Side-chain substitutions in a nanobody against ribosomal protein uL24

The target is large ribosomal subunit protein uL24.

Target sequence: MHVKKGDTVQVISGSDKGKVGEILRVYPETSKVVVKGVNVRTKHVKPQQEGESGQIQTFEAPIHSSNVLPYSTKQKVASRISYTFNADGRKVRMLKKTGEIID

Starting nanobody, numbered sequentially along the chain: EVQLVESGGGLVQPGGSLRLSCAASGFFFGGYVMSWVRQAPGKGLEWVADIFPFENATYYVDSVKGRFTISRDNAKKSLYLQMNSLRAEDTAVYYCARVAGSQSSEDPYDHRGQGTLVTVSS

Computed backbone of the complex, before any changes:
Amino acid sequence: MHVKKGDTVQVISGSDKGKVGEILRVYPETSKVVVKGVNVRTKHVKPQQEGESGQIQTFEAPIHSSNVLPYSTKQKVASRISYTFNADGRKVRMLKKTGEIID
Amino acid sequence: EVQLVESGGGLVQPGGSLRLSCAASGFFFGGYVMSWVRQAPGKGLEWVADIFPFENATYYVDSVKGRFTISRDNAKKSLYLQMNSLRAEDTAVYYCARVAGSQSSEDPYDHRGQGTLVTVSS
Repeated sequence: MHVKKGDTVQVISGSDKGKVGEILRVYPETSKVVVKGVNVRTKHVKPQQEGESGQIQTFEAPIHSSNVLPYSTKQKVASRISYTFNADGRKVRMLKKTGEIID
Repeated sequence: EVQLVESGGGLVQPGGSLRLSCAASGFFFGGYVMSWVRQAPGKGLEWVADIFPFENATYYVDSVKGRFTISRDNAKKSLYLQMNSLRAEDTAVYYCARVAGSQSSEDPYDHRGQGTLVTVSS
């Protein structure tokens, strides 16, 4: 999968298109990701104890990883990745459009 | 106060089965993503499975897929892990965990129970 937990990504399709957020969880088997602020669902939470008011609970539901691209906050652009080697000879991810190493 | 209490651990032979349970209290259980995580002796915490509210979508680490089944009963405020075809490498303390909400946090889990030990040994 082209993205990892902690990456900044931009949503490139669907109702959240254009939103930028950090990947919170990754599910490689299903190619799903959870992105902060994206695909937010809400539910009224009934009081757990007497005297407490009800609350609105929110959470990010997973979206397919094909709906996101890594995002350069410096250049404000989403980009596909390519691979290169760092000074230690390890393979690392690089944004194609900016040359920025994201590993 | 949020409480999560695991049970169902024990000693089992390779190829055996166990069913873990987690009793939840002090929060609206049906509104949260819930996880099983485990810690083998001398190792860090490993994610095992997630189950989402509403749709009950489930996700597993590759090493347990096809052998473990996560489930929940929102009416009983209970989380379960059915573990089949157990292997020695499944030996660990298993924790029931509540996934942290959308707030920024370094810890993906805001509450965990005390854990229940599963030992797979011949």

Nothing here rests on measurement: every structure and every effect on binding is a prediction.

The first candidate, Phe28→Tyr in the binder's CDR1, is probably indistinguishable from the starting design in predicted affinity. Either ring rests against target Val45, so the hydroxyl seems to add little, while binder Glu55 loses its salt bridge to target Arg41. The starting design remains the running best.

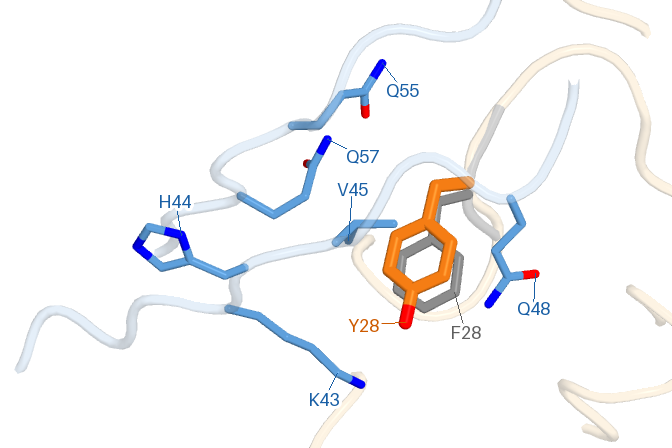
Phe28→Tyr near target Val45 and Gln55, with the old side chain gray, the new one orange and target residues blue. Each close-up shows one of several predicted models, with close polar atoms joined by dashes; the text follows the consensus of the predictions, so the two can differ.

Carrying Ser105→Pro in CDR3, the modelled complex appears more stable than the running best. Serine has no lasting contact, whereas proline lies against target Lys5, Gly6, Glu22 and Leu24 and forms a backbone hydrogen bond to Lys5. A compact nonpolar residue plausibly helps the loop settle on this patch. The substitution is kept.

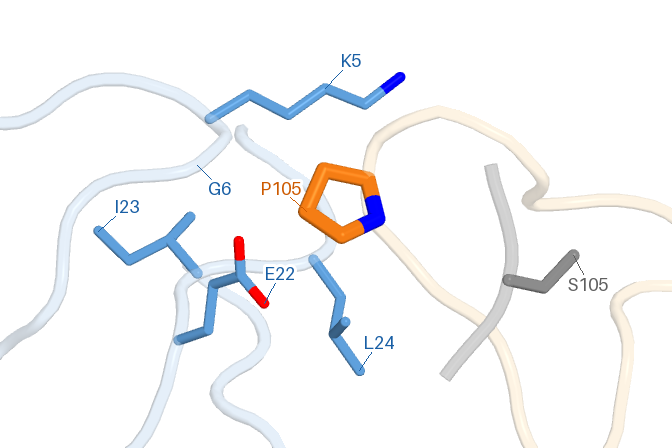
Ser105→Pro near target Lys5, Gly6, Glu22 and Leu24, with the old binder laid onto the new pose.

For predicted binding, Tyr32→Ser in CDR1 is about neutral. Tyrosine leans on target Gln57 and hydrogen-bonds to it, while the much shorter serine finds no steady partner. The loss has little apparent cost in this background, and Tyr32 stays.

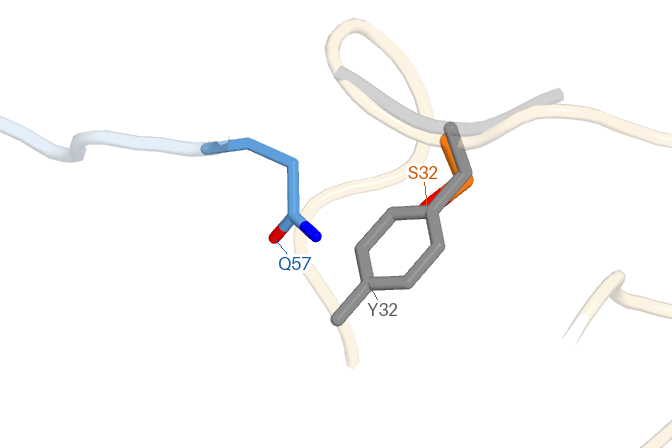
Tyr32→Ser beside target Gln57.

Phe52→Ala in CDR2 is predicted to destabilize the complex severely. The phenyl ring sits against target Tyr27, Phe59 and Pro62, and with alanine the binder cannot be placed reliably. A methyl group is presumably too small to cover this hydrophobic cluster. Phe52 is retained.

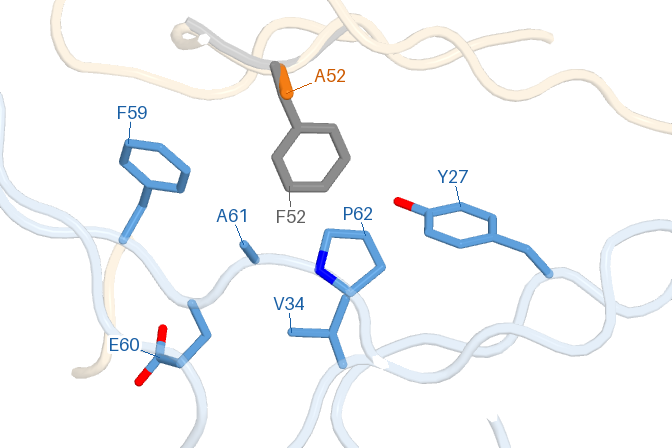
Phe52→Ala, laid onto the earlier pose, near target Tyr27, Phe59 and Pro62.

Tyr59→Trp in the binder's CDR2 is expected to give far looser binding than the running best. Tyrosine fits among target Tyr27, Thr30, Lys32 and Pro62, but the tryptophan candidate has no dependable binding geometry and is dropped. The indole, although aromatic, may be the wrong size or shape for this site.

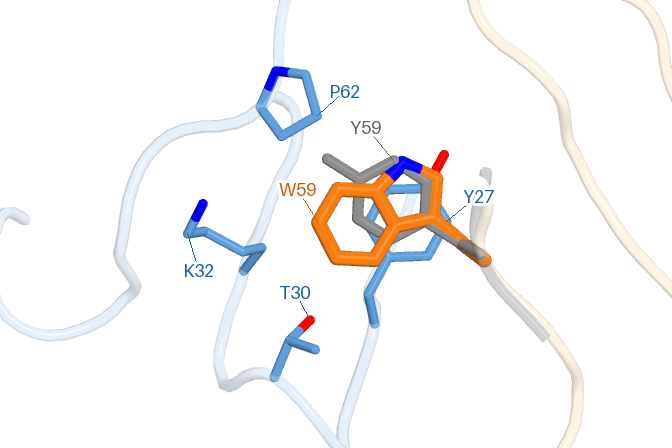
Tyr59→Trp near target Tyr27, Thr30, Lys32 and Pro62.

With Asp50→Ser in CDR2, the computed complex appears much less stable. Aspartate forms a salt bridge with target Arg25 and both touches and hydrogen-bonds to target Tyr27. Serine lacks the charge and some of the reach, which may explain why the binder's placement becomes uncertain. Asp50 stays.

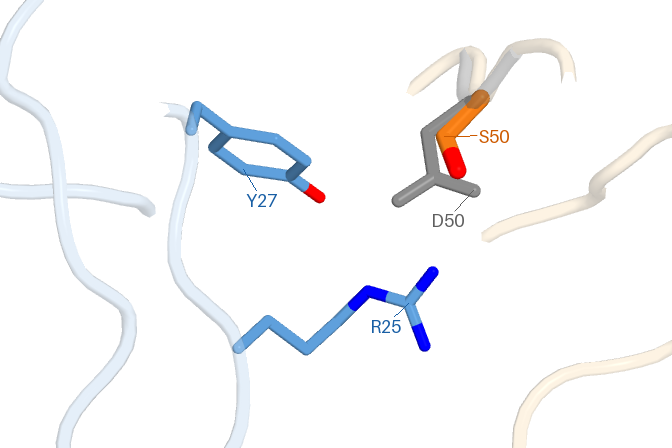
Asp50→Ser, laid onto the earlier pose, beside target Arg25 and Tyr27.

Phe28→Ala in CDR1 is beneficial for predicted binding. Alanine keeps the contacts that phenylalanine makes in the running best, with target Val45 and Gln55. Elsewhere, backbone hydrogen bonds appear from binder Pro53 to target Lys43 and from binder Asn74 to target Gln48, and binder Lys77 also meets Gln48. Removing the ring may let neighbouring loops approach more closely. This candidate becomes the running best.

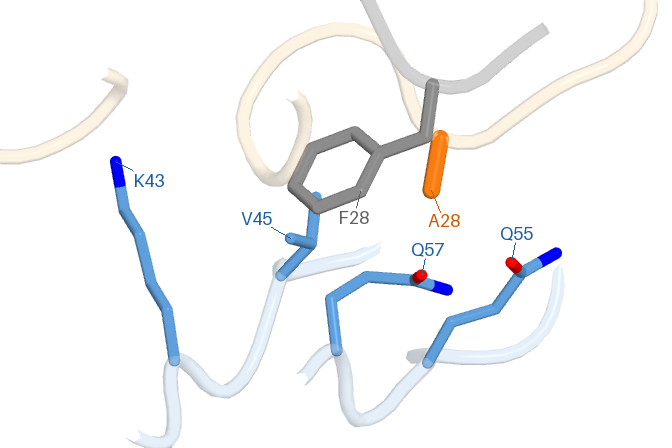
Phe28→Ala near target Lys43, Val45, Gln55 and Gln57.

The computed outcome of Val99→Thr in CDR3 is a less stable complex. Both side chains only graze target Arg25, but binder Tyr109 loses its hydrogen bond to that arginine, and binder Tyr59 loses contact with target Lys32. The cost of exchanging a methyl for a hydroxyl therefore seems indirect. Valine is retained.

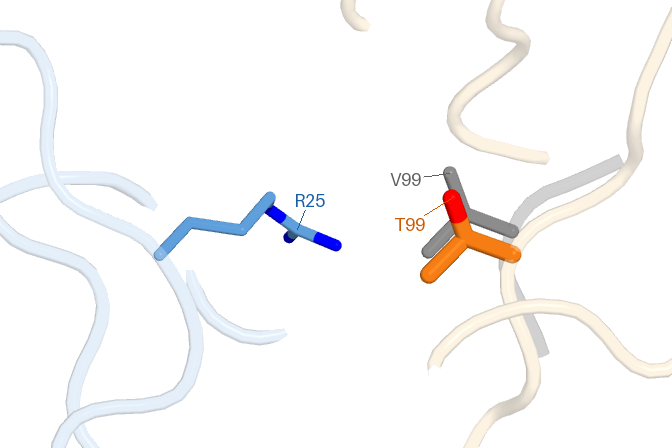
Val99→Thr beside target Arg25.

The Tyr59→Val candidate is predicted to bind far more loosely than the running best and is set aside. No credible arrangement of the complex emerges, and a short, branched side chain probably cannot span target Tyr27, Thr30, Lys32 and Pro62. Taken with the tryptophan result, this suggests that the site selects for tyrosine's shape, and perhaps its hydroxyl, beyond simple hydrophobicity.

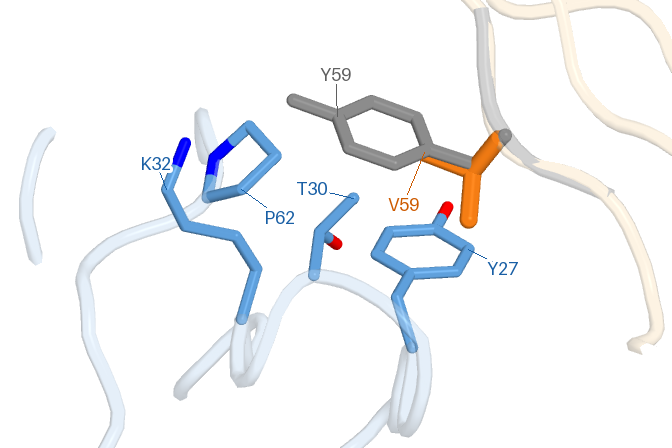
Tyr59→Val, laid onto the earlier pose, near target Tyr27, Thr30, Lys32 and Pro62.

Carrying Gly30→Trp in CDR1, the modelled complex appears less stable. Tryptophan reaches target Val45 and Gln48, but glycine's backbone hydrogen bond to target Lys43 disappears. Binder Ala28, Tyr59 and Lys77 also part from target Gln55, Lys32 and Gln48, respectively. The added bulk seems to displace more than it contributes, and Gly30 stays.

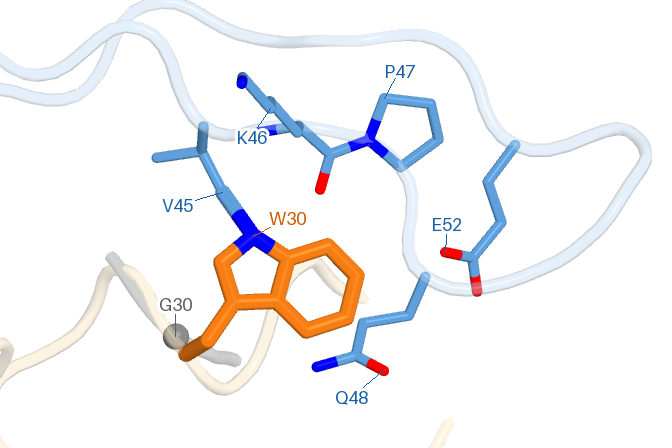
Gly30→Trp near target Val45, Pro47 and Gln48.

For predicted binding, Phe52→Lys is strongly detrimental. Without the ring against target Tyr27, Phe59 and Pro62, the binder again has no well-defined position. Lysine is long but flexible and charged, so both this result and the alanine one point to a need for a broad nonpolar face. The running best is unchanged.

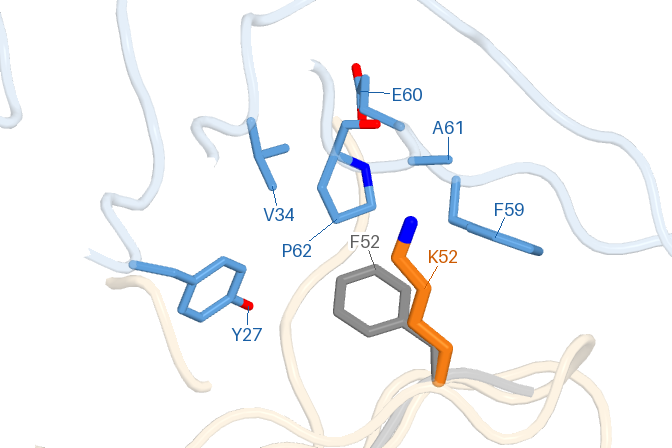
Phe52→Lys, laid onto the earlier pose, near target Tyr27, Phe59 and Pro62.

Gly31→Ile in CDR1 destabilizes the modelled complex. Glycine only brushes target Lys43, Val45, Gln57 and Phe59, and isoleucine makes fuller contact with all but Phe59. However, binder Ala28 leaves target Val45 and Gln55, and binder Gly30 loses its hydrogen bond to Lys43. As at position 30, a larger residue appears to unseat its neighbours, and glycine is kept.

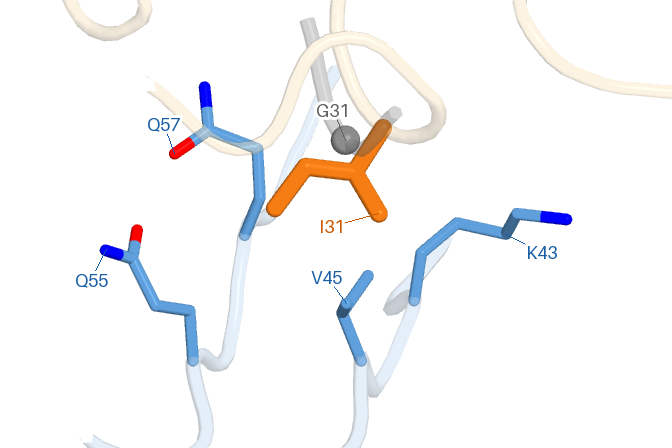
Gly31→Ile near target Lys43, Val45, Gln55 and Gln57.

Pro105→Ala in CDR3 is probably indistinguishable from the running best in computed affinity. Alanine gives up target Gly6 and Leu24 but preserves the backbone hydrogen bond to Lys5 and the packing against Lys5 and Glu22. These shared contacts, which serine lacks, may matter more than the proline ring itself. Pro105 remains.

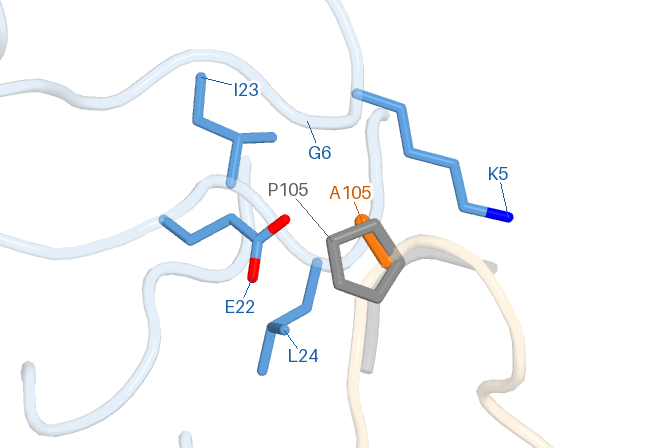
Pro105→Ala near target Lys5, Gly6, Glu22 and Leu24.

With Asp50→Glu, the predicted complex appears far less stable. Glutamate retains the salt bridge to target Arg25 and the hydrogen bond to target Tyr27, and lies against both. Elsewhere, binder Tyr59 loses target Thr30, and binder Asn74 its hydrogen bond to target Gln48. The extra methylene may shift the binder, although these changes hardly explain so large a penalty. Aspartate is kept.

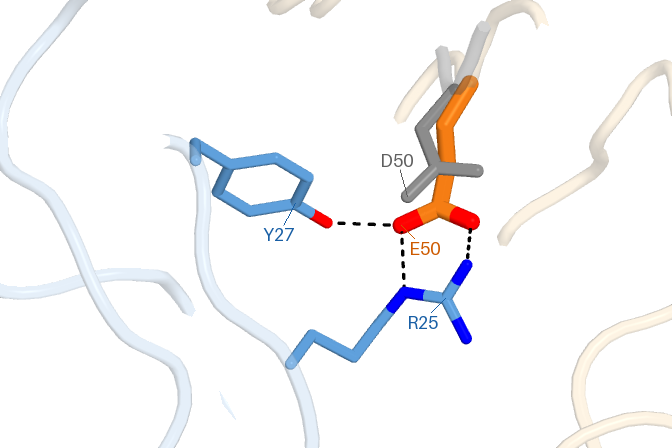
Asp50→Glu beside target Arg25 and Tyr27.

Phe54→Asp in CDR2 is beneficial for modelled binding. Phenylalanine rests on target Phe59 and Ala61, whereas aspartate makes only marginal contact with target Arg41. A negative charge may suit the neighbourhood of target Arg41 and Lys43, but no salt bridge appears and the contacts alone do not explain the gain. The substitution joins the running best.

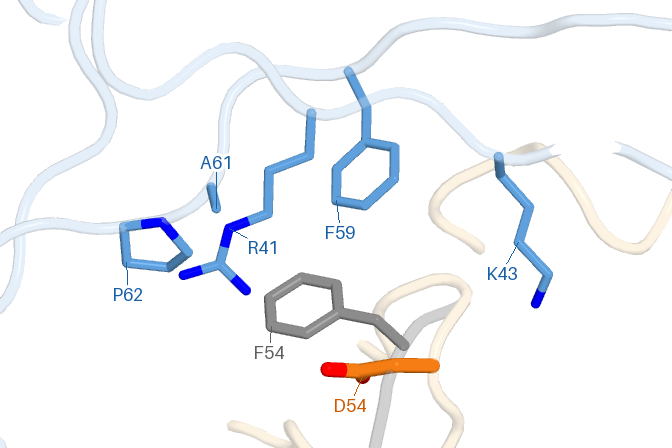
Phe54→Asp near target Arg41, Lys43, Phe59 and Ala61.

In the Asp54 background, Asp50→Glu is again predicted to destabilize the complex greatly and is not adopted. The bonds to target Arg25 and Tyr27 persist, and this time nothing is lost elsewhere. The contacts leave the penalty unexplained, but together with the serine result it suggests that both charge and length matter.

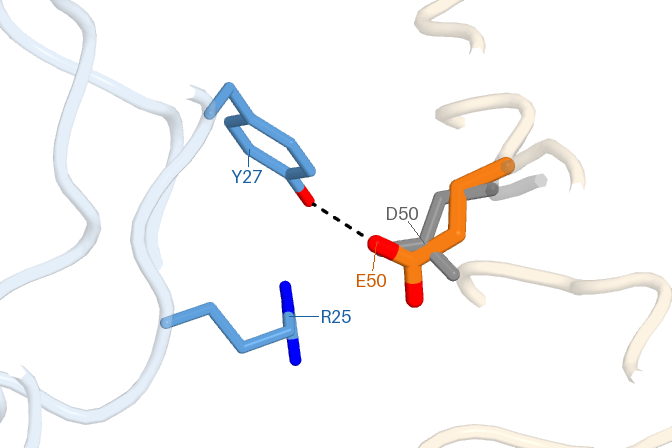
Asp50→Glu shown with target Arg25 and Tyr27.

Tyr32→Ser, now alongside Ala28 and Asp54, is expected to give looser binding than the running best. The hydrogen bond and packing with target Gln57 vanish as before, and binder Pro105 loses target Leu24. New contacts from binder Ala28 to Gln57 and from binder Val99 to target Arg25 apparently do not compensate, so Tyr32 stays. A substitution that looks neutral in one background can thus carry a cost in another.

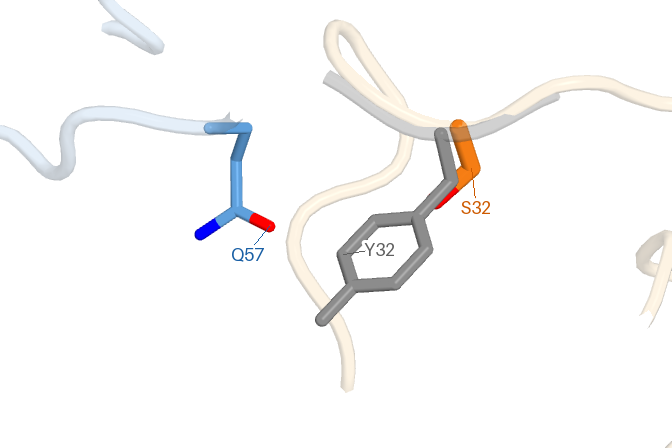
Tyr32→Ser shown with target Gln57.

The best design overall combines Phe28→Ala, Phe54→Asp and Ser105→Pro. It is predicted to bind far better than the starting nanobody, and its interface is modelled with confidence.

Final sequence: EVQLVESGGGLVQPGGSLRLSCAASGFAFGGYVMSWVRQAPGKGLEWVADIFPDENATYYVDSVKGRFTISRDNAKKSLYLQMNSLRAEDTAVYYCARVAGSQSPEDPYDHRGQGTLVTVSS

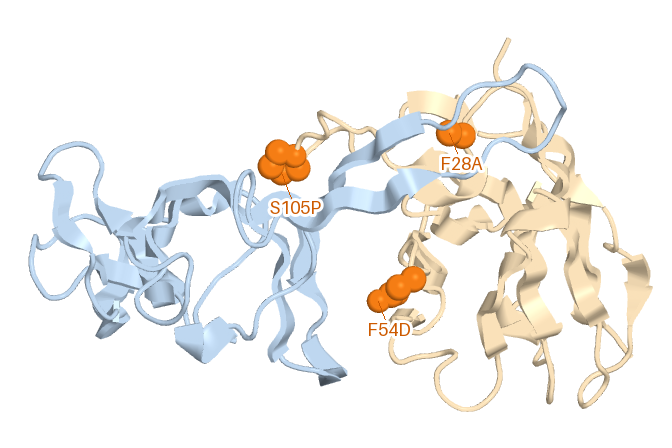
The whole final complex, with the target pale blue, the binder pale orange and side chains that differ from the start as orange spheres.

The predictions favor a binder anchored through CDR2 on the surface around target Tyr27. This calls for aspartate at binder position 50 to pair with target Arg25, phenylalanine at 52 to cover target Tyr27, Phe59 and Pro62, and tyrosine at 59 to fit among target Tyr27, Thr30, Lys32 and Pro62. Every replacement tried at these positions carries a large predicted cost, even the conservative ones.

Around this core, the predictions favor small residues in CDR1, with alanine at 28 and glycine at 30 and 31 facing target Lys43, Val45 and Gln55, while binder Tyr32 engages target Gln57. They also prefer aspartate to phenylalanine at binder position 54, valine to threonine at 99, and proline or alanine at 105, beside target Lys5 and Glu22. The changes to avoid are those that alter size or charge in the core, and those that add bulk at positions 30 and 31, where new local contacts come at the expense of existing ones.